The target was a transcriptional regulator of the ArsR family, with the sequence: MTVIPALTPDQLSLLADAFRLLGDPTRLRIVMHCMDGPRSVGAIACELGLSQPLVSHHLRLLRTARLLRAVRQARHVFYTVSDHHISHMIADLAAHMAEKTTDQDAAQHP

The starting binder was an antibody Fv, with the heavy and light chains: VH: QVQLVQSGAEVKKPGASVKVSCKASGYDFEIFYIHWVRQAPGQGLEWMGYIRPRNGTTKYNEKFKGKATMTSDTSASTAYMELSSLRSDDTAVYYCARDLLVDNPFRYWGQGTTVTVSS VL: DIVMTQSPSTLSASVGDRVTITCKASQSIDNRLAWYQQKPGKAPKLLISDASILLSGVPSRFSGSGSGTEFTLTISSLQPDDFATYFCQQYRYLPLTFGQGTKLEIK

Folding the sequences together gives this model.
């Protein structure tokens, strides 16, 4: 027996907010960097060329929306994607965009 | 903790086949590309190709087409590379490495698998 | 295929020295260049991406520069732990290609 999932109005609003947050290129870069592996604020800032206050601001938004979660390890905080549904969606869309580029010219991008 | 653990060393005779495994842990295996890179004794690194486990997409370096076959088993979180019709010049250390999109360098590597082809 | 040519092939230096390793690409690869360190029996370790971005946890004495076809890796003050072979790698075009390596020997 398969129960058809139904979103409440509140759940639909939360889903829409998640897409709005992912629609920002800087937040998307941060999320994808955290998909690659757990990352501290300092690592994200350094490796993406962003200021730490800006990264902290985006991480706060992403954590509140439950797109990322914080994991404490010793005296450091690391950020990772909350679940596989989010990472699969983003990865599939990214791979799709890379395929469209490959289909149109000789440049090879994933 | 992201880890790639490869199968142990193999000694094979010319003409045989070998299948090297790369077992992943600590991350969502199916959405990351697994690349294979070889290093002959005392030599540099050669990229052999990649597989994306989620949809089975492969890309081979032309040099290794027909020699290497890359597969994966998502339920086991494991990528495989099979080398066929082994020759002595296939003797090398074979590494797996992963990335999220092919346009990034390799941050995470397996420990390498030594394949020795000799009579 | 993009040919990556490193120089020198072997470099001998003393602890505390400033050393520079050069990598040349046969055509422009923009900034899509990485540097790796490899010690005997170990997998390569990524040090620098996008020609100049130092990965978190890599000592600040390592730096990279360049774009287009010429790139350098610099170690500002050589330490005993830096004895290794260094490789550049381009990731602008498939197939991905590596330099031949530079063996850094500490006197």
């Amino acid at each position: 027996m398969t129960v058809i999932p139904a979103l409440t109005p509140d759940q639909l609003s939360l889903l829409a907010d998640a897409f709005r947050l992912l629609g920002d290129p800087t937040r998307l870069r941060i999320v994808m960097h955290c998909m690659d592996g757990p990352r501290s604020v300092g690592a994200i800032a350094c490796e993406l060329g962003l200021s730490q206050p800006l990264v902290s601001h985006h991480l706060r938004l992403l954590r509140t929306a439950r797109l990322l979660r914080a994991v404490r390890q010793a005296r450091h905080v690391f950020y990772t994607v909350s679940d596989h549904h989010i990472s699969h969606m983003i990865a599939d869309l990214a791979a799709h965009m890379a395929e469209k580029t490959t289909d149109q010219d000789a440049a090879q991008h994933p | 903790q992201v880890q790639l653990v490869q199968s142990g060393a193999e000694v094979k005779k010319p003409g045989a086949s070998v299948k090297v495994s790369c077992k992943a842990s600590g991350y969502d295996f199916e959405i990351f590309y697994i690349h294979w890179v070889r290093q002959a004794p005392g030599q540099g690194l050669e990229w052999m190709g990649y597989i994306r486990p989620r949809n089975g997409t492969t890309k081979y370096n032309e040099k290794f087409k027909g020699k290497a076959t890359m597969t994966s088993d998502t339920s086991a979180s494991t990528a495989y590379m099979e080398l066929s019709s082994l020759r002595s010049d296939d003797t090398a250390v074979y590494y797996c490495a992963r990335d999220l999109l092919v346009d990034n360098p390799f941050r995470y590597w397996g420990q390498g698998t030594t394949v020795t082809v000799s009579s | 295929d993009i040919v990556m040519t490193q120089s020198p092939s072997t470099l001998s230096a003393s602890v505390g020295d400033r050393v520079t390793i050069t990598c040349k690409a046969s055509q422009s690869i923009d900034n899509r260049l990485a540097w790796y360190q490899q010690k005997p029996g170990k997998a390569p370790k990524l040090l620098i991406s996008d020609a100049s971005i130092l990965l978190s946890g890599v000592p600040s004495r390592f730096s990279g520069s360049g774009s287009g076809t010429e790139f350098t890796l610099t170690i500002s003050s050589l330490q005993p732990d830096d004895f290794a072979t260094y490789f550049c790698q381009q990731y602008r075009y498939l197939p991905l290609t590596f330099g031949q390596g530079t063996k850094l020997e500490i006197k």

Residues are numbered sequentially along each chain, not by an antibody convention. All structures and effects on binding described here were predicted by computation, and none was measured in the laboratory.

The site was largely helical and spanned two stretches of the target, M32 to E47 and H84 to A95. In the starting model, CDR-H3 covered target M32, M35, D36 and R39 and reached A94 and E47, while CDR-L2 lay against A43 and E47. CDR-H1 and CDR-H2 met the target's helical face around H88 and D92. Each trial was made from, and compared with, the best design up to that point, called the parent.

## Trial 1: heavy R52W

The replacement heavy R52W, in CDR-H2, ranked lower than the parent. The arginine had formed a salt bridge with target D92, which tryptophan cannot do. The variant could not be placed reliably on the target, so its contacts offered no test of that explanation.

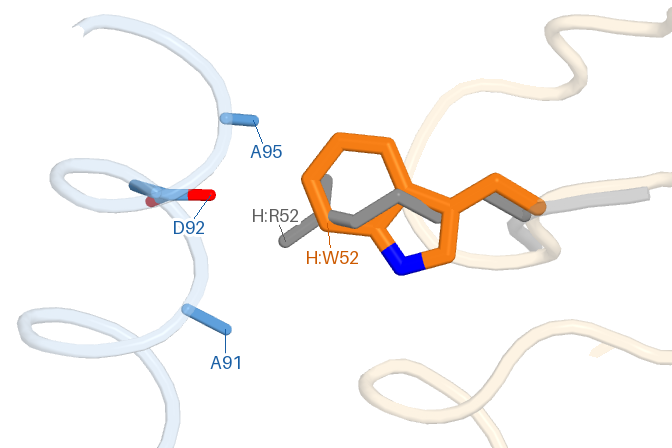
Heavy R52W is shown with the old side chain in gray, the new one in orange, and target A91, D92 and A95 in blue. Dashes in these pictures mark polar contacts in a single prediction; the text counts only contacts that most of the models share.

## Trial 2: heavy I31L

Heavy I31L, in CDR-H1, was inferior by the score. Isoleucine had rested against target S87, H88 and A91, and leucine no longer reached A91. Elsewhere, heavy R107 lost its packing against target R39, and light L94 met target T102. As the two side chains are isomers, shape probably mattered more than hydrophobicity.

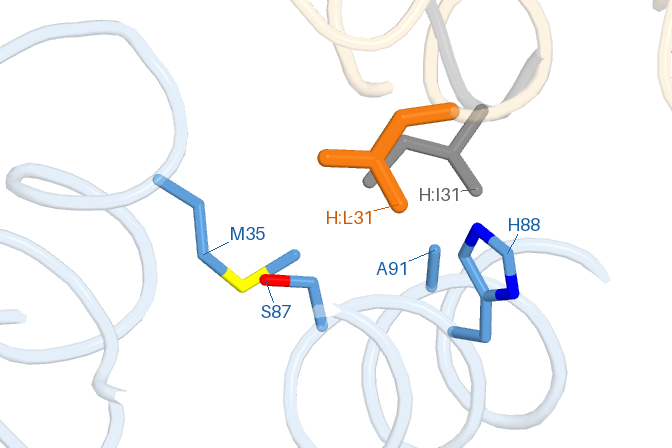
Heavy I31L is shown with target M35, S87, H88 and A91.

## Trial 3: heavy I31H/R107K

The double replacement heavy I31H/R107K ranked far lower. In the parent, I31 had fitted against target S87, H88 and A91, while R107 in CDR-H3 had lain along target R39 and formed a salt bridge with E47. The new complex was too uncertain to interpret, and the decline could not be assigned to either replacement.

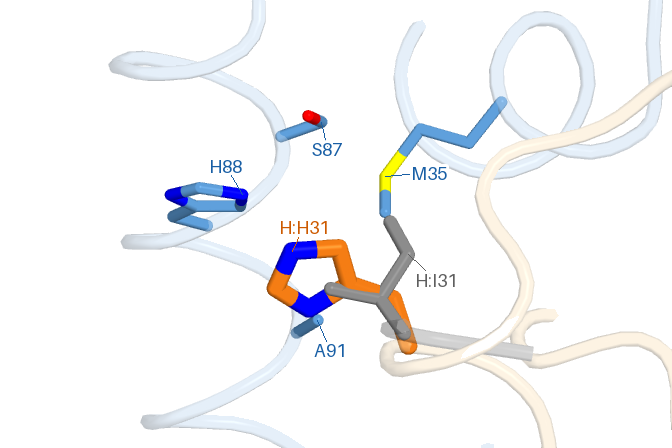
Heavy I31H appears beside target M35, S87, H88 and A91.

## Trial 4: heavy R54Y

With heavy R54Y in CDR-H2, the design was far inferior by the score. Arginine had lain against target H88 and D92, forming a hydrogen bond to the first and a salt bridge with the second. No dependable arrangement was predicted for the tyrosine variant, but losing a flexible, positive side chain beside D92 was a plausible cause.

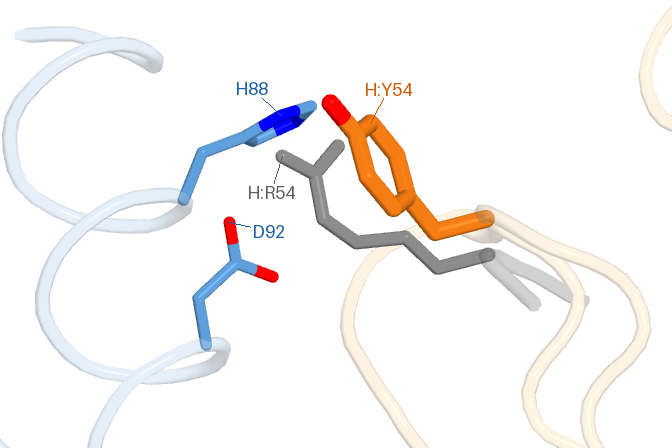
Heavy R54Y is drawn with target H88 and D92.

## Trial 5: heavy F32H

Heavy F32H, in CDR-H1, ranked about level with the parent and was not kept. Phenylalanine had touched target M35 and D36, whereas histidine touched only D36. The smaller, more polar ring appeared to be adequate, suggesting that contact with M35 from this position contributed little.

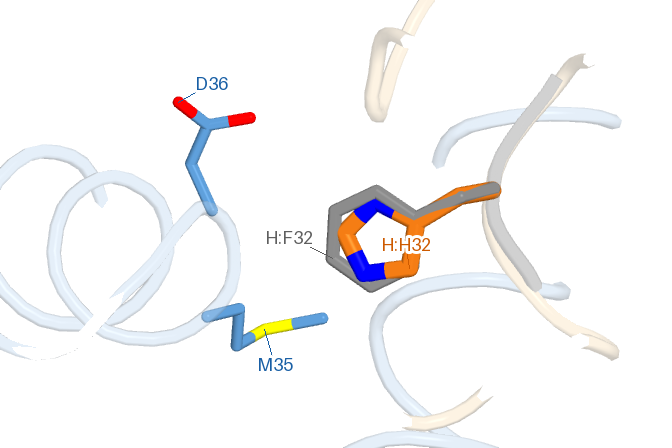
Heavy F32H is shown next to target M35 and D36.

## Trial 6: heavy D103L

The CDR-H3 replacement heavy D103L ranked higher and was carried forward. Neither aspartate nor leucine made a persistent contact with the target, so the contacts did not explain the gain. Removing a negative charge may have suited a site bearing several acidic residues, or may have altered the loop's conformation.

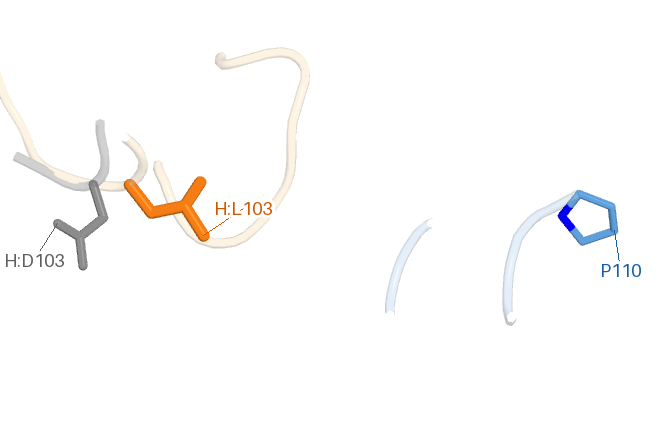
Heavy D103L is drawn with target P110.

## Trial 7: heavy R52I

Heavy R52I ranked far lower than the new parent. Arginine had paired with target D92 and touched A95, whereas isoleucine held no lasting contact and the binder shifted on the target. Heavy R54 lost its hydrogen bond to target H88 and its packing against D92, and heavy L101 left target A94. A short, branched side chain here thus seemed to unsettle the fit along the helix.

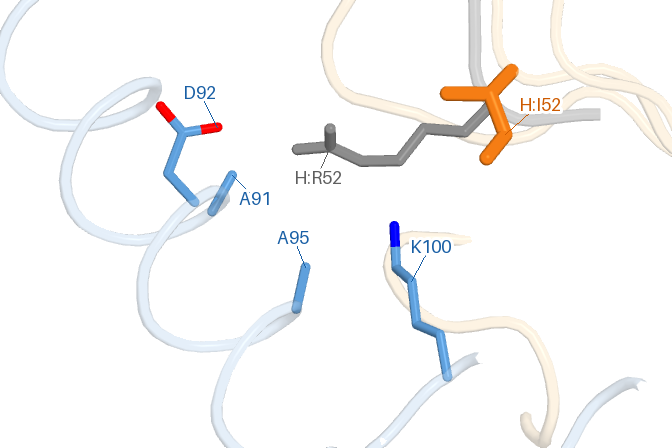
Heavy R52I appears with target A91, D92, A95 and K100.

## Trial 8: heavy R52W/light S56F

The combination heavy R52W/light S56F was superior by the score and became the parent. Tryptophan kept the contact with target A95 but gave up the salt bridge to D92, and heavy L101 lost contact with target A94. In CDR-L2, serine had touched target A43, while phenylalanine spread across G42, A43, C46 and E47 and preserved the backbone hydrogen bond to E47.

The broader contact may have helped, but light S56F was never tested alone. Heavy R52W by itself had ranked lower in trial 1, before heavy D103L was present, so the gain could be credited only to the pair in this background.

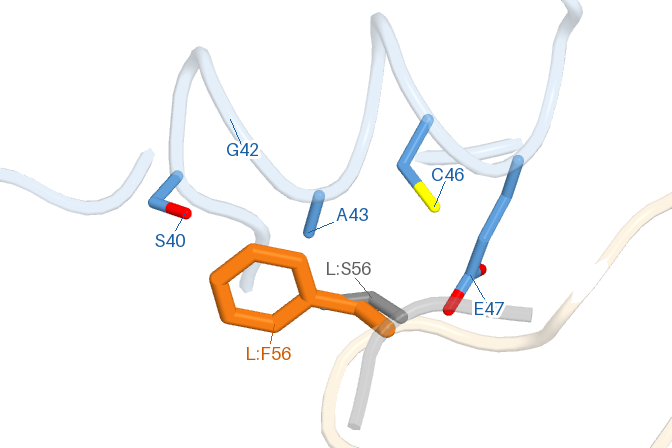
Light S56F is shown with target S40, G42, A43, C46 and E47.

## Trial 9: heavy R107S

Heavy R107S proved inferior by the score. The arginine had formed salt bridges with target D36 and E47, and the much shorter serine made no consistent contact. Attraction to these acidic residues apparently outweighed any repulsion from the nearby target R39.

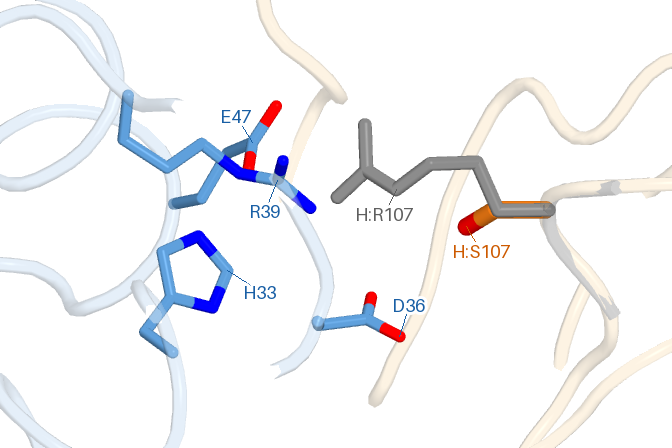
Heavy R107S is drawn with target H33, D36, R39 and E47.

## Trial 10: heavy R54H

The variant carrying heavy R54H ranked lower. Histidine formed a hydrogen bond to target D92, but lacked the arginine's salt bridge, its hydrogen bond to H88 and its packing against both residues. Heavy D28 gained a hydrogen bond to target H84. Together with the tyrosine result, this suggested that a polar ring could not substitute for the reach and charge of arginine.

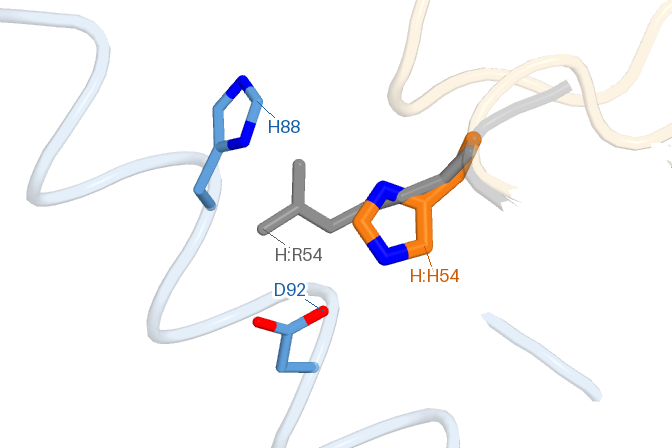
Heavy R54H appears beside target H88 and D92.

## Trial 11: heavy L100T

Heavy L100T, in CDR-H3, was inferior to the parent by the score. Leucine had nestled against target M32 and M35, whereas threonine lay against D36 and the binder moved. Heavy D28 gained contacts with target H84 and S87, and heavy F32 with M35. These apparently did not compensate for the loss of a larger, nonpolar side chain well suited to the methionines.

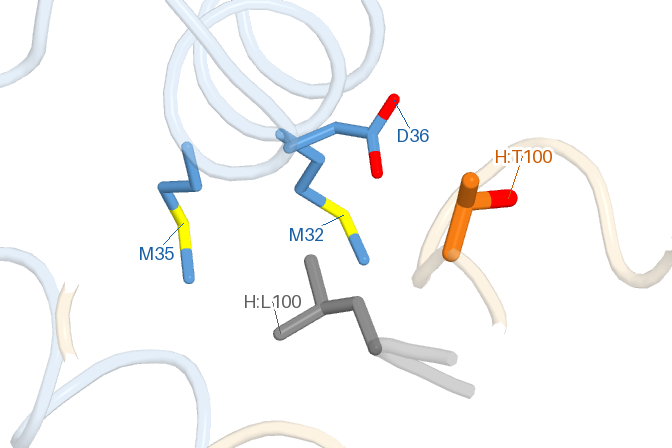
Heavy L100T is shown with target M32, M35 and D36.

## Trial 12: heavy D28Y

In CDR-H1, heavy D28Y ranked lower. Aspartate had formed a hydrogen bond to target H88, which tyrosine exchanged for packing against D83, H84 and S87. The specific polar interaction seemed to be worth more than the surface covered by the ring.

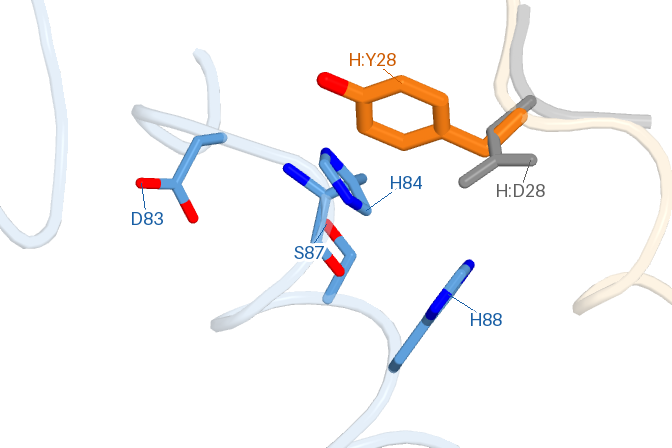
Heavy D28Y is drawn with target D83, H84, S87 and H88.

## Trial 13: light L54W

Light L54W left the ranking essentially unchanged, and the parent was retained. Leucine and tryptophan alike only grazed target C46 and E47, although heavy D28 gained contact with target H84. This CDR-L2 position was probably too peripheral for added bulk to matter.

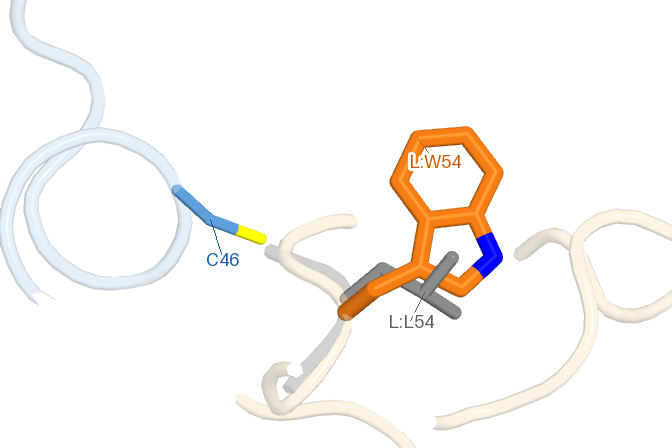
Light L54W appears with target C46.

## Trial 14: heavy D99T

Heavy D99T, in CDR-H3, ranked higher and was adopted. Neither side chain engaged the target consistently, but contacts changed elsewhere. Heavy F32 met target M35, light R92 in CDR-L3 formed a salt bridge with target D105, and heavy R107 settled against target R39 while losing its salt bridge to D36. The benefit was presumably indirect, arising from loop shape or, as proposed for heavy D103L, from reduced negative charge.

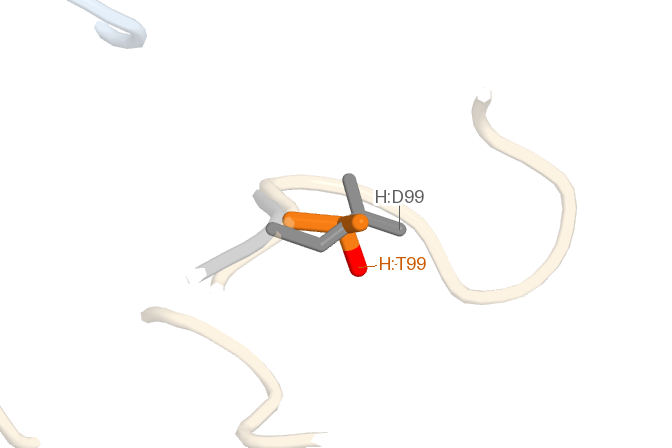
Heavy D99T is shown with no target residue near enough to be drawn.

## Trial 15: heavy N55R/light L55K

The pair heavy N55R/light L55K was comparable to the parent by the score and was not carried forward. In CDR-H2, arginine formed a salt bridge with target E99, where asparagine had made no lasting contact. In CDR-L2, lysine lay against target E47 and paired with its charge, where leucine had only brushed C46 and E47. Heavy R107 also regained its bridge to target D36. The new ion pairs may have only repaid the cost of removing water from their charges.

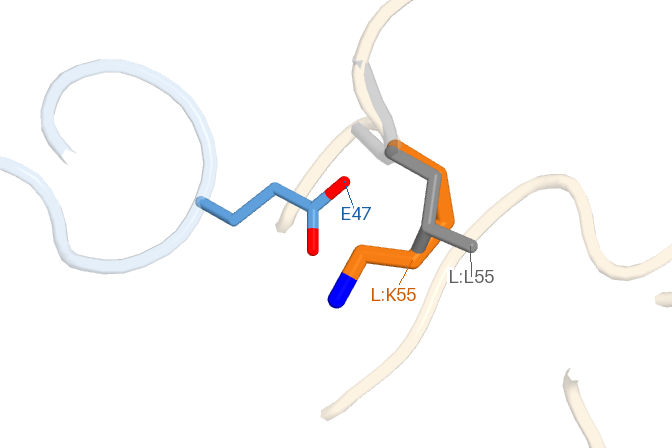
Light L55K is drawn beside target E47.

## Trial 16: light F56N

Light F56N ranked about the same as the parent, so phenylalanine stayed. Asparagine kept the contact with target A43 and the backbone hydrogen bond to E47, but lost the packing against G42, C46 and E47. The salt bridge from light R92 to target D105 also disappeared. The ring therefore seemed dispensable in this background, a further reason not to credit it alone for trial 8.

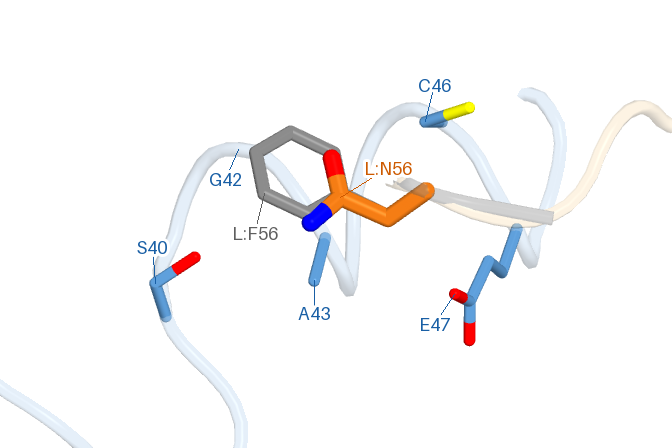
Light F56N is shown with target S40, G42, A43, C46 and E47.

## Trial 17: heavy L101V

Heavy L101V, in CDR-H3, made no appreciable difference to the ranking and was not retained. Leucine had contacted target M32 and A94, whereas the shorter valine only skimmed M32. Light R92 again lost its salt bridge with target D105. These contacts appeared to contribute little to predicted binding.

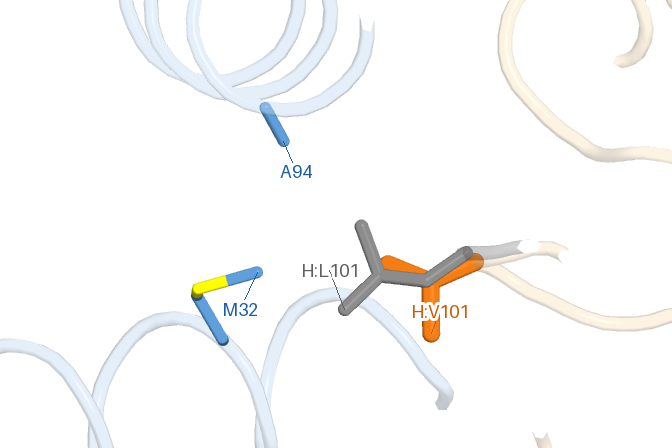
Heavy L101V appears with target M32 and A94.

## The final design

The best design was that of trial 14, which carried heavy R52W/D99T/D103L and light S56F. It ranked far higher than the start, and its interface was predicted with confidence.

Its sequence was: VH: QVQLVQSGAEVKKPGASVKVSCKASGYDFEIFYIHWVRQAPGQGLEWMGYIWPRNGTTKYNEKFKGKATMTSDTSASTAYMELSSLRSDDTAVYYCARTLLVLNPFRYWGQGTTVTVSS VL: DIVMTQSPSTLSASVGDRVTITCKASQSIDNRLAWYQQKPGKAPKLLISDASILLFGVPSRFSGSGSGTEFTLTISSLQPDDFATYFCQQYRYLPLTFGQGTKLEIK

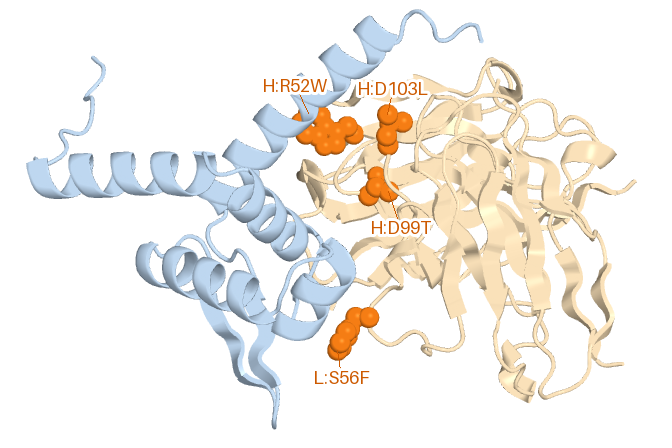
The whole final complex is shown with the target in pale blue, the binder in pale orange, and the side chains that differ from the start as orange spheres.

## What the predictions favored

Along the target helix bearing H88 and D92, the predictions favored a small hydrogen-bonding residue at heavy 28, the branched shape of isoleucine at heavy 31, and arginine at heavy 54. On the other stretch, they favored a hydrophobic leucine at heavy 100 against target M32 and M35, and a long, positive side chain at heavy 107 within reach of target E47. Heavy R98 and Y108 made polar contacts with target D36 and R39, respectively, in both the starting and final models, but were never varied.

Uncharged residues were preferred to aspartate at heavy 99 and 103, although neither position held a direct contact. Heavy 52 depended on context: isoleucine was strongly disfavored, and tryptophan was favored only in a design that also carried light S56F and heavy D103L. Light 56 kept its backbone hydrogen bond to target E47 with every side chain tried, and heavy 32, heavy 101 and light 54 each tolerated the replacement tested.

The changes to avoid, according to the predictions, were rings in place of heavy R54 or D28, and small polar side chains in place of heavy L100 or R107. Extra bulk or additional salt bridges at the margins of the site brought no predicted advantage.